# Reading an Interface One Swap at a Time: A Minibinder on a Pentacotripeptide-Repeat Protein

The surface this binder covers is mostly helical. One target helix offers two tryptophans with lysines between them. Beside it, a loop and the start of another helix present a greasy patch of leucine and isoleucine, with exposed backbone nearby. A good partner must satisfy grease, positive charge and backbone all at once.

The target is the pentacotripeptide-repeat region of a PRORP domain-containing protein from Acer, a maple. The binder is a 68-residue minibinder.

Target sequence: MTEKGLIPETNSYTSLIAGFSRIGEMKKAWKLFNEMQWRGCSPNAVTYTCVIDGFCKLQLMDIARSLVDEMNRNNITPDVVTYNTLMAWYQRLGDFEKAHNLFIEMKKSGILPDDIICRTLGLHAGENN

Starting binder sequence: NNNSSTTYKILLIKVKKGDPSKKAIEVVASGLTEEQATKLAKALFAAIDELYDEEYDNILFVAMEEEN

In silico complex, binder last:
Amino acid sequence: MTEKGLIPETNSYTSLIAGFSRIGEMKKAWKLFNEMQWRGCSPNAVTYTCVIDGFCKLQLMDIARSLVDEMNRNNITPDVVTYNTLMAWYQRLGDFEKAHNLFIEMKKSGILPDDIICRTLGLHAGENN
Amino acid sequence: NNNSSTTYKILLIKVKKGDPSKKAIEVVASGLTEEQATKLAKALFAAIDELYDEEYDNILFVAMEEEN
Repeated sequence: MTEKGLIPETNSYTSLIAGFSRIGEMKKAWKLFNEMQWRGCSPNAVTYTCVIDGFCKLQLMDIARSLVDEMNRNNITPDVVTYNTLMAWYQRLGDFEKAHNLFIEMKKSGILPDDIICRTLGLHAGENN
Repeated sequence: NNNSSTTYKILLIKVKKGDPSKKAIEVVASGLTEEQATKLAKALFAAIDELYDEEYDNILFVAMEEEN
């Protein structure tokens, strides 16, 4: 069984994916994301969050959601940034029920809400200041 | 459906240039095992640079589980 990280290109893939995702070039970001896995480079939480955000920008929320499920299947716990990204986009798109369900899921996963999440939901972490 | 096995589909997704609220989504394969979906997605990714549409950008193939 091969150790993860034997291919030193994981950070290089993540940097390229983040850059392409940021500018909306999801064809390129997604191709690299799949290529890295095909080559045995495991995406990390940062890699997944970049791709998830990119799909959210394209309003492909079912795909973004399925990637969170993939993170869990690969024993990569979604972090605060991952959940904030999804919740913010669900709220923007008016799907408040799904945003709320993600908030519940985040708490069940042991990830504590912070002021970014409350700001995303319009609550400012329980303080509107 | 005859068996309650997990199956996969492959989506072709085209997002309209400048308007991500407008998308064309097509199922190009369905009823696949996980192995079949993986192999097909890899082949489609090899060809993805040949896909072009004047109205759309971000042309993608995505493998997803089918809901049962």

The structures are computer models, and whether each swap helps, hurts or leaves binding alone was likewise computed, never measured.

At the start, the binder's first helix faces the target's Trp30, Lys31, Asn34 and Trp38. Its strand 3 runs along Gly24, Met26, Lys27 and Trp30, while strands 1 and 2 and a loop cover Leu58, Leu60 and Ile63. Each step below tests one or two swaps on the current lead, the best design so far.

## Step 1: Lys42→Gln/Phe45→Asp

Problem: Both residues sit on the binder's first helix. Lys42 packs against the target's Trp38, and Phe45 against Trp30 and Asn34. Tell me if Lys42→Gln/Phe45→Asp compromises binding.

Solution: Yes, binding is predicted to be badly compromised, so the starting design stays the current lead. The model places neither new side chain reliably. A likely reason is that a charged aspartate is a poor replacement for an aromatic ring beside tryptophan, though the pair can't be split.

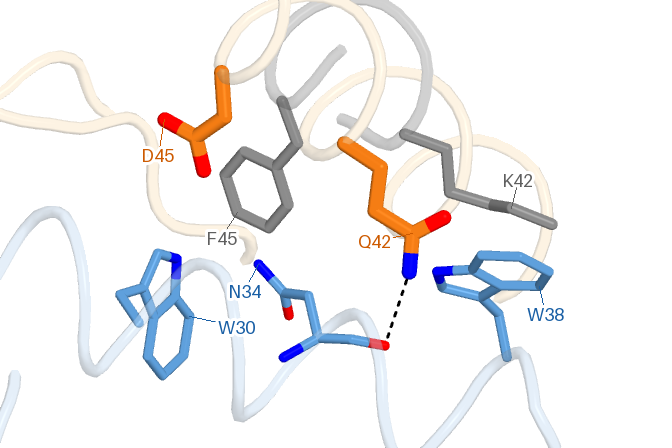
Lys42→Gln and Phe45→Asp, with old side chains gray, new ones orange, and the target's Trp30, Asn34 and Trp38 blue. Only one of the repeated predictions is pictured each time, with dashes for its possible hydrogen bonds; some don't hold up in repeat predictions, and the text doesn't count them.

## Step 2: Ala41→Met

Problem: Ala41, also on the first helix, makes no steady contact with the target. For a short answer, if you would be so kind: what is the expected effect of Ala41→Met on binding?

Solution: It is expected to enhance binding, and Met41 joins the current lead. The new side chain packs on the target's Trp38. Probably the longer, greasy methionine reaches an aromatic surface that alanine is too small to use.

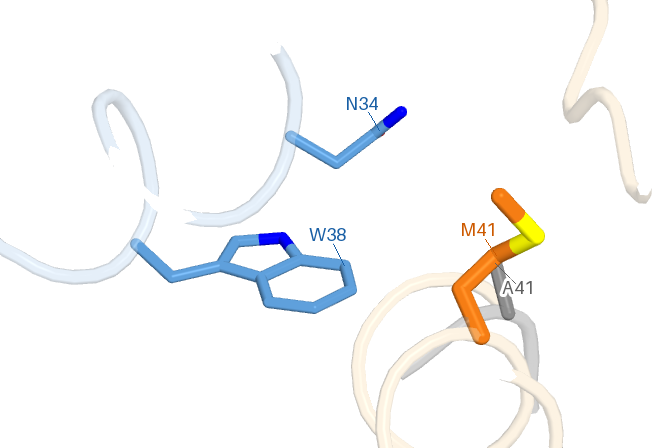
Ala41→Met, drawn with the target's Asn34 and Trp38.

## Step 3: Pro20→Val/Asn58→Gln

Problem: Pro20, in a binder loop, packs on the target's Leu58 and Gln59. Asn58, on strand 3, uses its side chain to hydrogen-bond to the backbone of Gly24, Met26 and Lys27. Would Pro20→Val/Asn58→Gln disrupt binding to the target?

Solution: No, the pair is predicted to enhance binding, and both swaps are carried forward. Val20 keeps the loop contacts. Gln58 keeps the hydrogen bonds and packs on Met26, perhaps because it has the same amide on a longer arm. Elsewhere, the binder's Lys17 gains a salt bridge with Glu25, while Val15 loses its packing on Leu58. Which swap earns the gain is unknown.

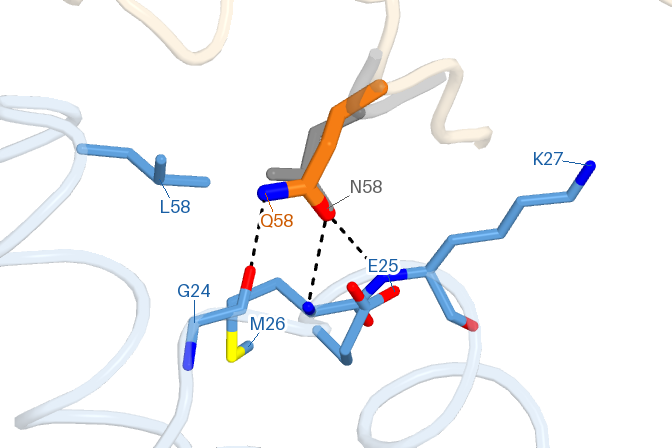
Asn58→Gln, drawn with the target's Gly24, Glu25, Met26, Lys27 and Leu58.

## Step 4: Phe45→Tyr/Leu60→Met

Problem: In the current lead, Phe45 packs on the target's Lys31, Asn34 and Trp38. Leu60, on strand 3, packs on Met26, Lys27 and Trp30. Is the Phe45→Tyr/Leu60→Met variant worth pursuing for binding?

Solution: Yes, it is predicted to bind better, and the current lead now carries Tyr45 and Met60. Tyr45 still packs on Lys31 and Trp38 but leaves Asn34. Met60 keeps its three contacts and adds Phe55, plausibly because methionine is long and flexible. The two effects remain entangled.

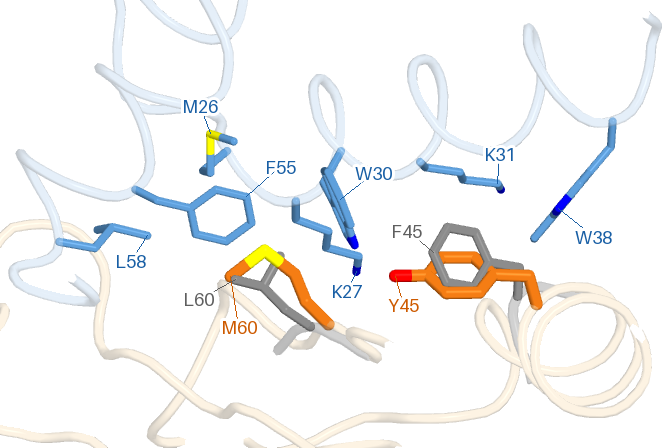
Phe45→Tyr and Leu60→Met, drawn with the target's Met26, Lys27, Trp30, Lys31, Trp38, Phe55 and Leu58.

## Step 5: Asp49→Ser/Phe61→Met

Problem: Asp49, on the first helix, forms a salt bridge with the target's Lys31. Phe61, on strand 3, hydrogen-bonds to Trp30 through its own backbone. Good or bad for binding: Asp49→Ser/Phe61→Met?

Solution: Bad, by prediction, and the current lead is unchanged. Ser49 only grazes Lys27 and Lys31, while Met61 keeps the backbone hydrogen bond. Further off, Met41 loses its packing on Trp38, and Lys23 its hydrogen bond to the backbone of Leu58. Those losses may explain the drop, but neither swap can be blamed alone.

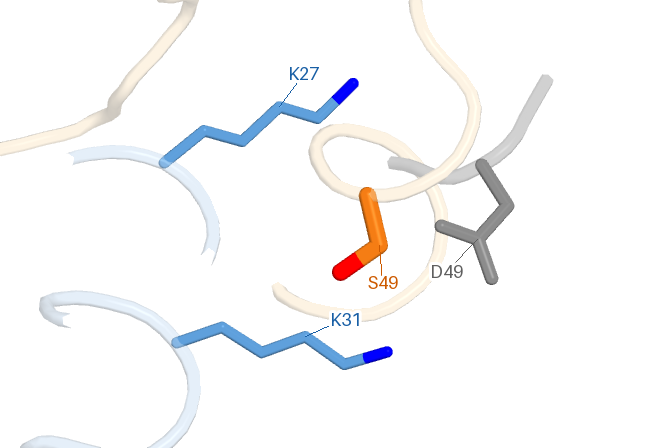
Asp49→Ser, drawn with the target's Lys27 and Lys31.

## Step 6: Lys23→Ser/Asp49→Tyr

Problem: Lys23, on strand 2, packs on the target's Leu60 and its side chain hydrogen-bonds to the backbone of Leu58. Asp49 bridges to Lys31. Would ordering Lys23→Ser/Asp49→Tyr give me a better binder than I have now?

Solution: No, a worse binder is predicted, and the current lead stands. Neither Ser23 nor Tyr49 makes a steady contact, and the salt bridge from Lys17 to Glu25 goes too. Serine is probably too short to replace lysine's reach, though the tyrosine may share the blame.

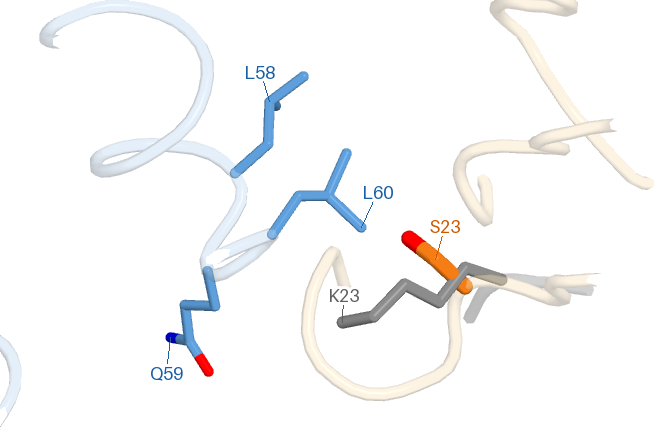
Lys23→Ser, drawn with the target's Leu58, Gln59 and Leu60.

## Step 7: Lys42→Pro/Asp57→Asn

Problem: Lys42 packs on the target's Trp38 from the first helix. Asp57, on strand 3, just grazes Lys27. Tell me if Lys42→Pro/Asp57→Asn compromises binding.

Solution: Yes, binding is predicted to be compromised, and the current lead holds. Pro42 still packs on Trp38, but Asn57 loses its faint contact and Lys17 its salt bridge with Glu25. Proline generally suits the middle of a helix badly, which may be the cost here, though the swaps came together.

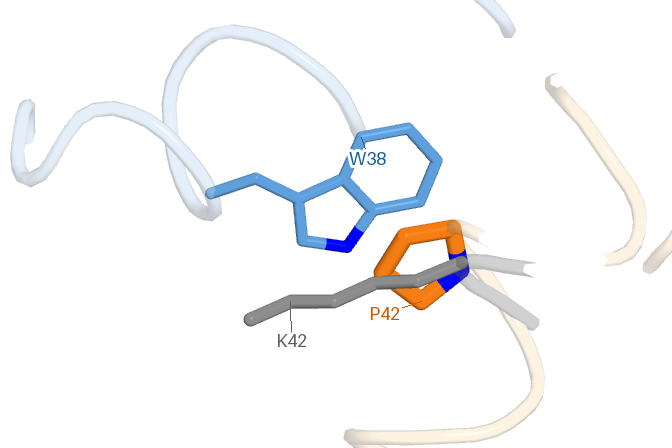
Lys42→Pro, drawn with the target's Trp38.

## Step 8: Ile48→Glu/Glu65→Tyr

Problem: Ile48, on the first helix, has only a slight contact with the target's Lys31. Glu65, on strand 3, forms a salt bridge with Arg73. For a brief answer, please: what is the expected effect of Ile48→Glu/Glu65→Tyr on binding?

Solution: It is expected to diminish binding, so nothing changes in the current lead. Glu48 gains a salt bridge with Lys31, and Tyr65 packs on Arg73 and hydrogen-bonds to it. On contacts alone this looks attractive. Perhaps losing the negative charge opposite Arg73 matters, but the model does not settle it.

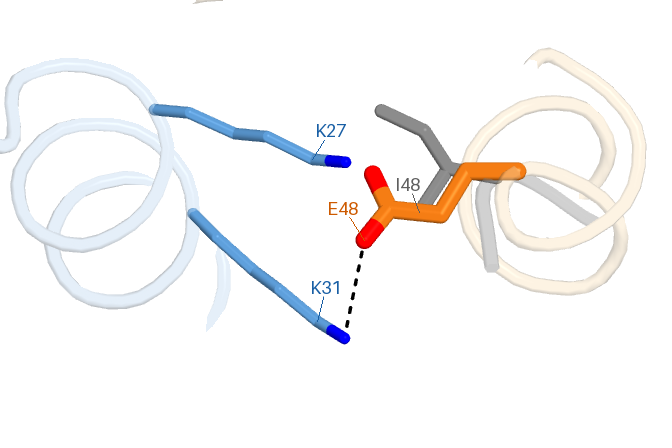
Ile48→Glu, drawn with the target's Lys27 and Lys31.

## Step 9: Ile48→Trp

Problem: Here Ile48, with its slight touch on the target's Lys31, is swapped alone for a large aromatic. Would Ile48→Trp disrupt binding to the target?

Solution: Yes, binding is predicted to suffer, and the current lead stays put. Yet Trp48 packs on Trp30 and Lys31, and its backbone hydrogen-bonds to Lys27. Lys17 loses its salt bridge with Glu25. Making room for so bulky a side chain may cost more than the added contacts return.

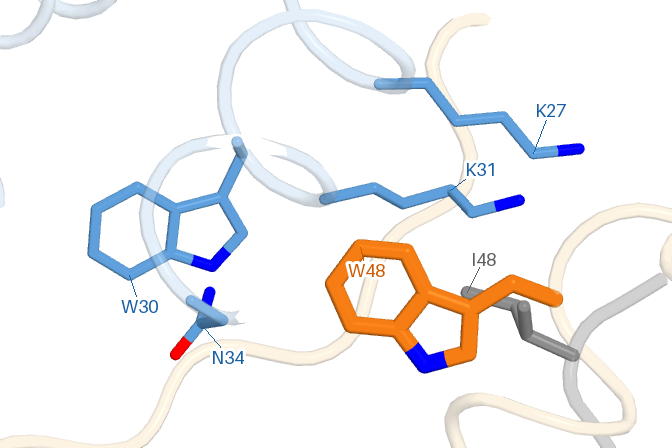
Ile48→Trp, drawn with the target's Lys27, Trp30, Lys31 and Asn34.

## Step 10: Asp49→Gln

Problem: Asp49 and its salt bridge with the target's Lys31 are tested on their own. Is the Asp49→Gln variant worth pursuing for binding?

Solution: Not for binding; the prediction is about level, and the current lead keeps Asp49. Gln49 has no steady contact, and Lys23 and Gln58 each lose a backbone hydrogen bond, to Leu58 and Gly24. The contacts don't explain why this costs so little, but the salt bridge seems to contribute modestly at most.

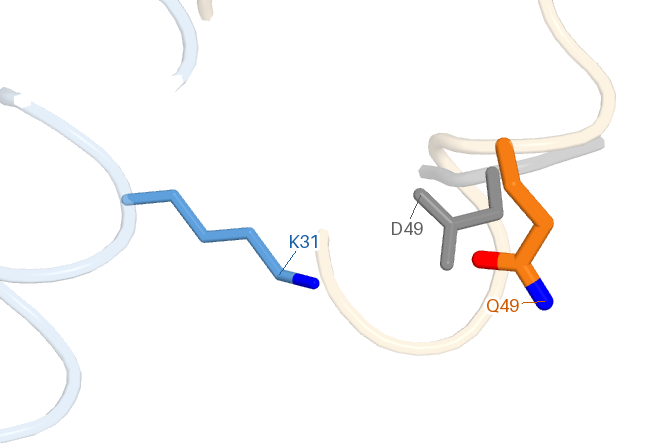
Asp49→Gln, drawn with the target's Lys31.

## Step 11: Thr38→Glu/Tyr45→Phe

Problem: Thr38, on the first helix, brushes the target's Trp38. Tyr45 packs on Lys31 and Trp38. Good or bad for binding: Thr38→Glu/Tyr45→Phe?

Solution: Bad, according to the prediction, and the current lead retains Thr38 and Tyr45. Glu38 now packs on Trp38, and Phe45 touches Trp30, Lys31, Asn34 and Trp38, more than tyrosine did. Lys17 loses its bridge to Glu25. A charged group against a tryptophan may be unfavorable, but the pair leaves this open.

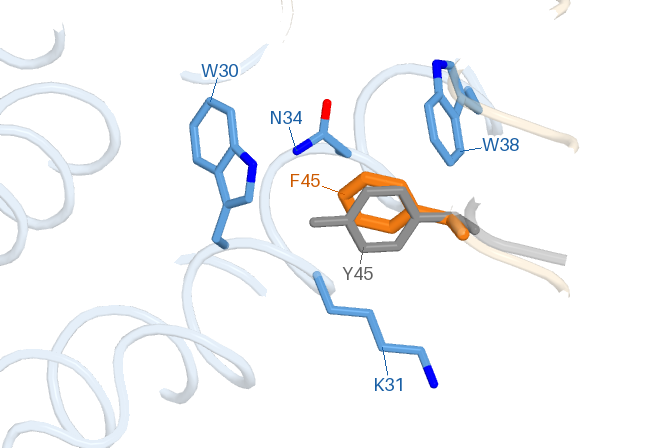
Tyr45→Phe, drawn with the target's Trp30, Lys31, Asn34 and Trp38.

## Step 12: Ile59→Met/Met64→Ile

Problem: Both residues are on strand 3. Ile59 grazes the target's Lys27, and Met64 packs on Asp62 and Ser66. Would ordering Ile59→Met/Met64→Ile give me a better binder than I have now?

Solution: No, a roughly equivalent binder is predicted, and the current lead is kept. Met59 grazes Lys27 as before, while Ile64 retains only a light touch on Ser66. The swaps exchange one greasy side chain for another, which probably explains the small effect.

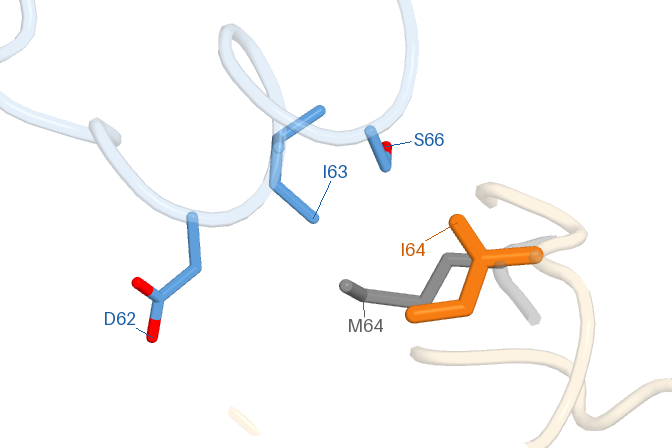
Met64→Ile, drawn with the target's Asp62, Ile63 and Ser66.

## Step 13: Gln58→Gly/Ile59→Val

Problem: Gln58 hydrogen-bonds through its side chain to the backbone of the target's Gly24, Met26 and Lys27, and packs on Met26. Ile59 beside it grazes Lys27. Tell me if Gln58→Gly/Ile59→Val compromises binding.

Solution: Yes, severely, by prediction, and the current lead survives intact. Gly58 merely grazes Lys27, and Val59 does no more than isoleucine did. Glycine has no side chain to make those hydrogen bonds, so its arrival is the likelier cause, though not an isolated one.

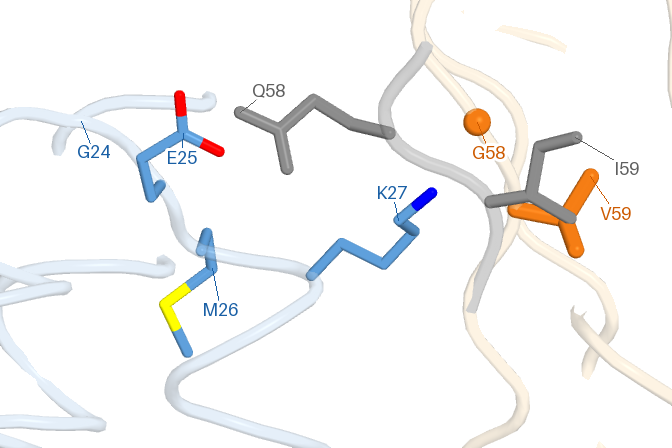
Gln58→Gly and Ile59→Val, drawn with the target's Gly24, Glu25, Met26 and Lys27.

## Step 14: Val20→Tyr

Problem: Val20, in the loop, packs on the target's Leu58 and Gln59. In short, if you please: what is the expected effect of Val20→Tyr on binding?

Solution: It is expected to have little or no effect, and the current lead keeps valine. Tyr20 still packs on Leu58 but leaves Gln59. The greasy contact with leucine survives, which may be all this position supplies.

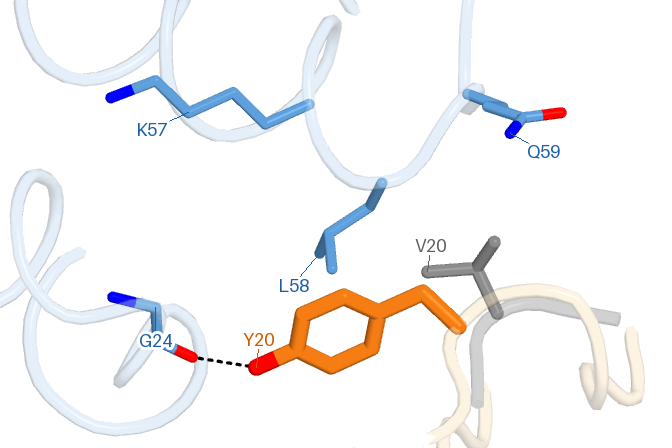
Val20→Tyr, drawn with the target's Gly24, Lys57, Leu58 and Gln59.

## Step 15: Asp49→Glu/Phe61→Tyr

Problem: Asp49 bridges to the target's Lys31, and Phe61 hydrogen-bonds to Trp30 through its backbone. Would Asp49→Glu/Phe61→Tyr disrupt binding to the target?

Solution: No, binding is predicted to be about as before, and the current lead remains. Glu49 keeps the salt bridge and Tyr61 the backbone hydrogen bond. Like replaces like in charge and aromaticity, a plausible reason for the tie, even though Lys17 loses its bridge to Glu25.

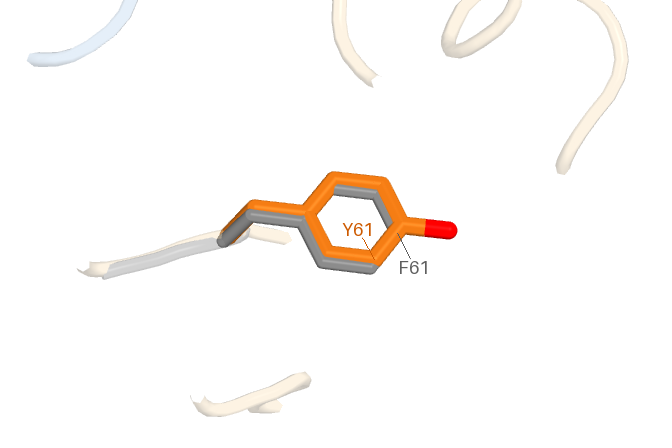
Phe61→Tyr, with no target residue close enough to be drawn.

## Step 16: Ile25→Phe

Problem: Ile25, on strand 2, lightly touches the target's Leu60. Is the Ile25→Phe variant worth pursuing for binding?

Solution: Not for binding; it is predicted to be about unchanged, and the current lead keeps isoleucine. Phe25 does pack on Leu60, and Ile48 now packs on Lys31. Why these gains bring no clear benefit is not evident from the contacts.

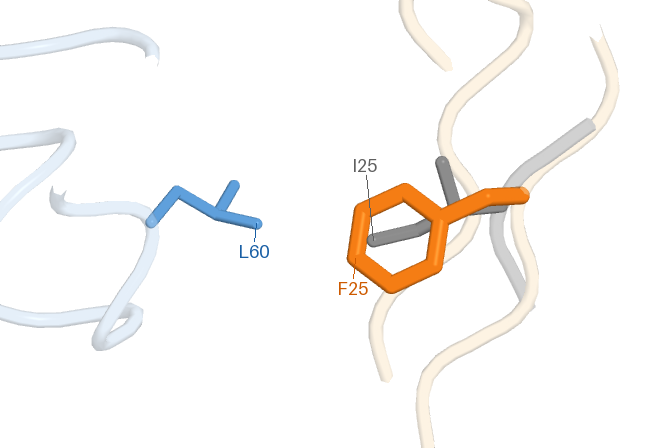
Ile25→Phe, drawn with the target's Leu60.

## Step 17: Lys23→Leu

Problem: Lys23 packs on the target's Leu60 and hydrogen-bonds through its side chain to the backbone of Leu58. Good or bad for binding: Lys23→Leu?

Solution: Bad, the prediction says, and the current lead keeps lysine. Leu23 still packs on Leu60, but its side chain cannot hydrogen-bond, so the link to Leu58 is gone. That loss is the likely cause, though Val20 also loses its packing on Leu58.

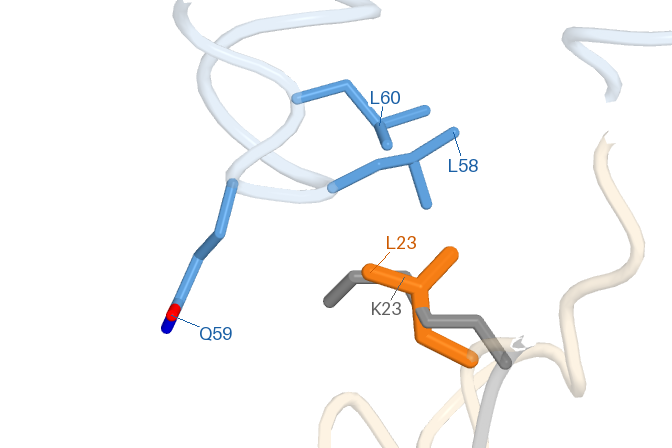
Lys23→Leu, drawn with the target's Leu58, Gln59 and Leu60.

## The design that stands

The overall best is the lead from step 4, carrying Pro20→Val, Ala41→Met, Phe45→Tyr, Asn58→Gln and Leu60→Met. It is predicted to bind far better than the starting design.

Final binder sequence: NNNSSTTYKILLIKVKKGDVSKKAIEVVASGLTEEQATKLMKALYAAIDELYDEEYDQIMFVAMEEEN

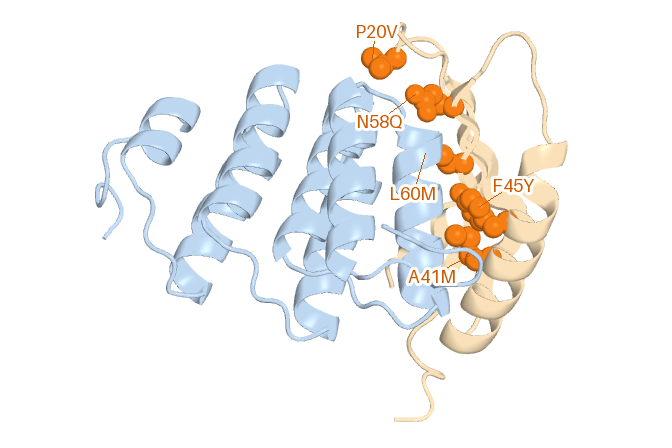
The whole final complex, target pale blue and binder pale orange, with the side chains that differ from the start as orange spheres.

## What this target wants from a binder

The predictions favor greasy reach toward the tryptophans. Methionine at 41, against the target's Trp38, is the clearest gain because it was tested alone. An aromatic at 45 and methionine at 60 also belong to the best design, but tyrosine's edge over phenylalanine, and methionine's over leucine, were never isolated.

Position 58 favors a side-chain amide that can hydrogen-bond to the backbone around Gly24, Met26 and Lys27; glycine there is best avoided, though it was tested with a neighbor. Position 23 favors lysine, which combines packing on Leu60 with a hydrogen bond to Leu58. Leucine alone, keeping only the packing, is predicted to be worse. Still, step 10 lost that hydrogen bond at little cost, so it is not the whole story.

Some positions look forgiving. Position 20 accepts valine or tyrosine, 25 accepts isoleucine or phenylalanine, and 49 tolerates glutamine despite the lost salt bridge with Lys31. At 61, the backbone hydrogen bond to Trp30 persists with phenylalanine, methionine or tyrosine.

The predictions advise against filling position 48 with tryptophan, and more contacts did not mean better binding there. They also give reason for caution with aspartate at 45, proline at 42 and glutamate at 38 or 48, although each came with a partner that may share the blame.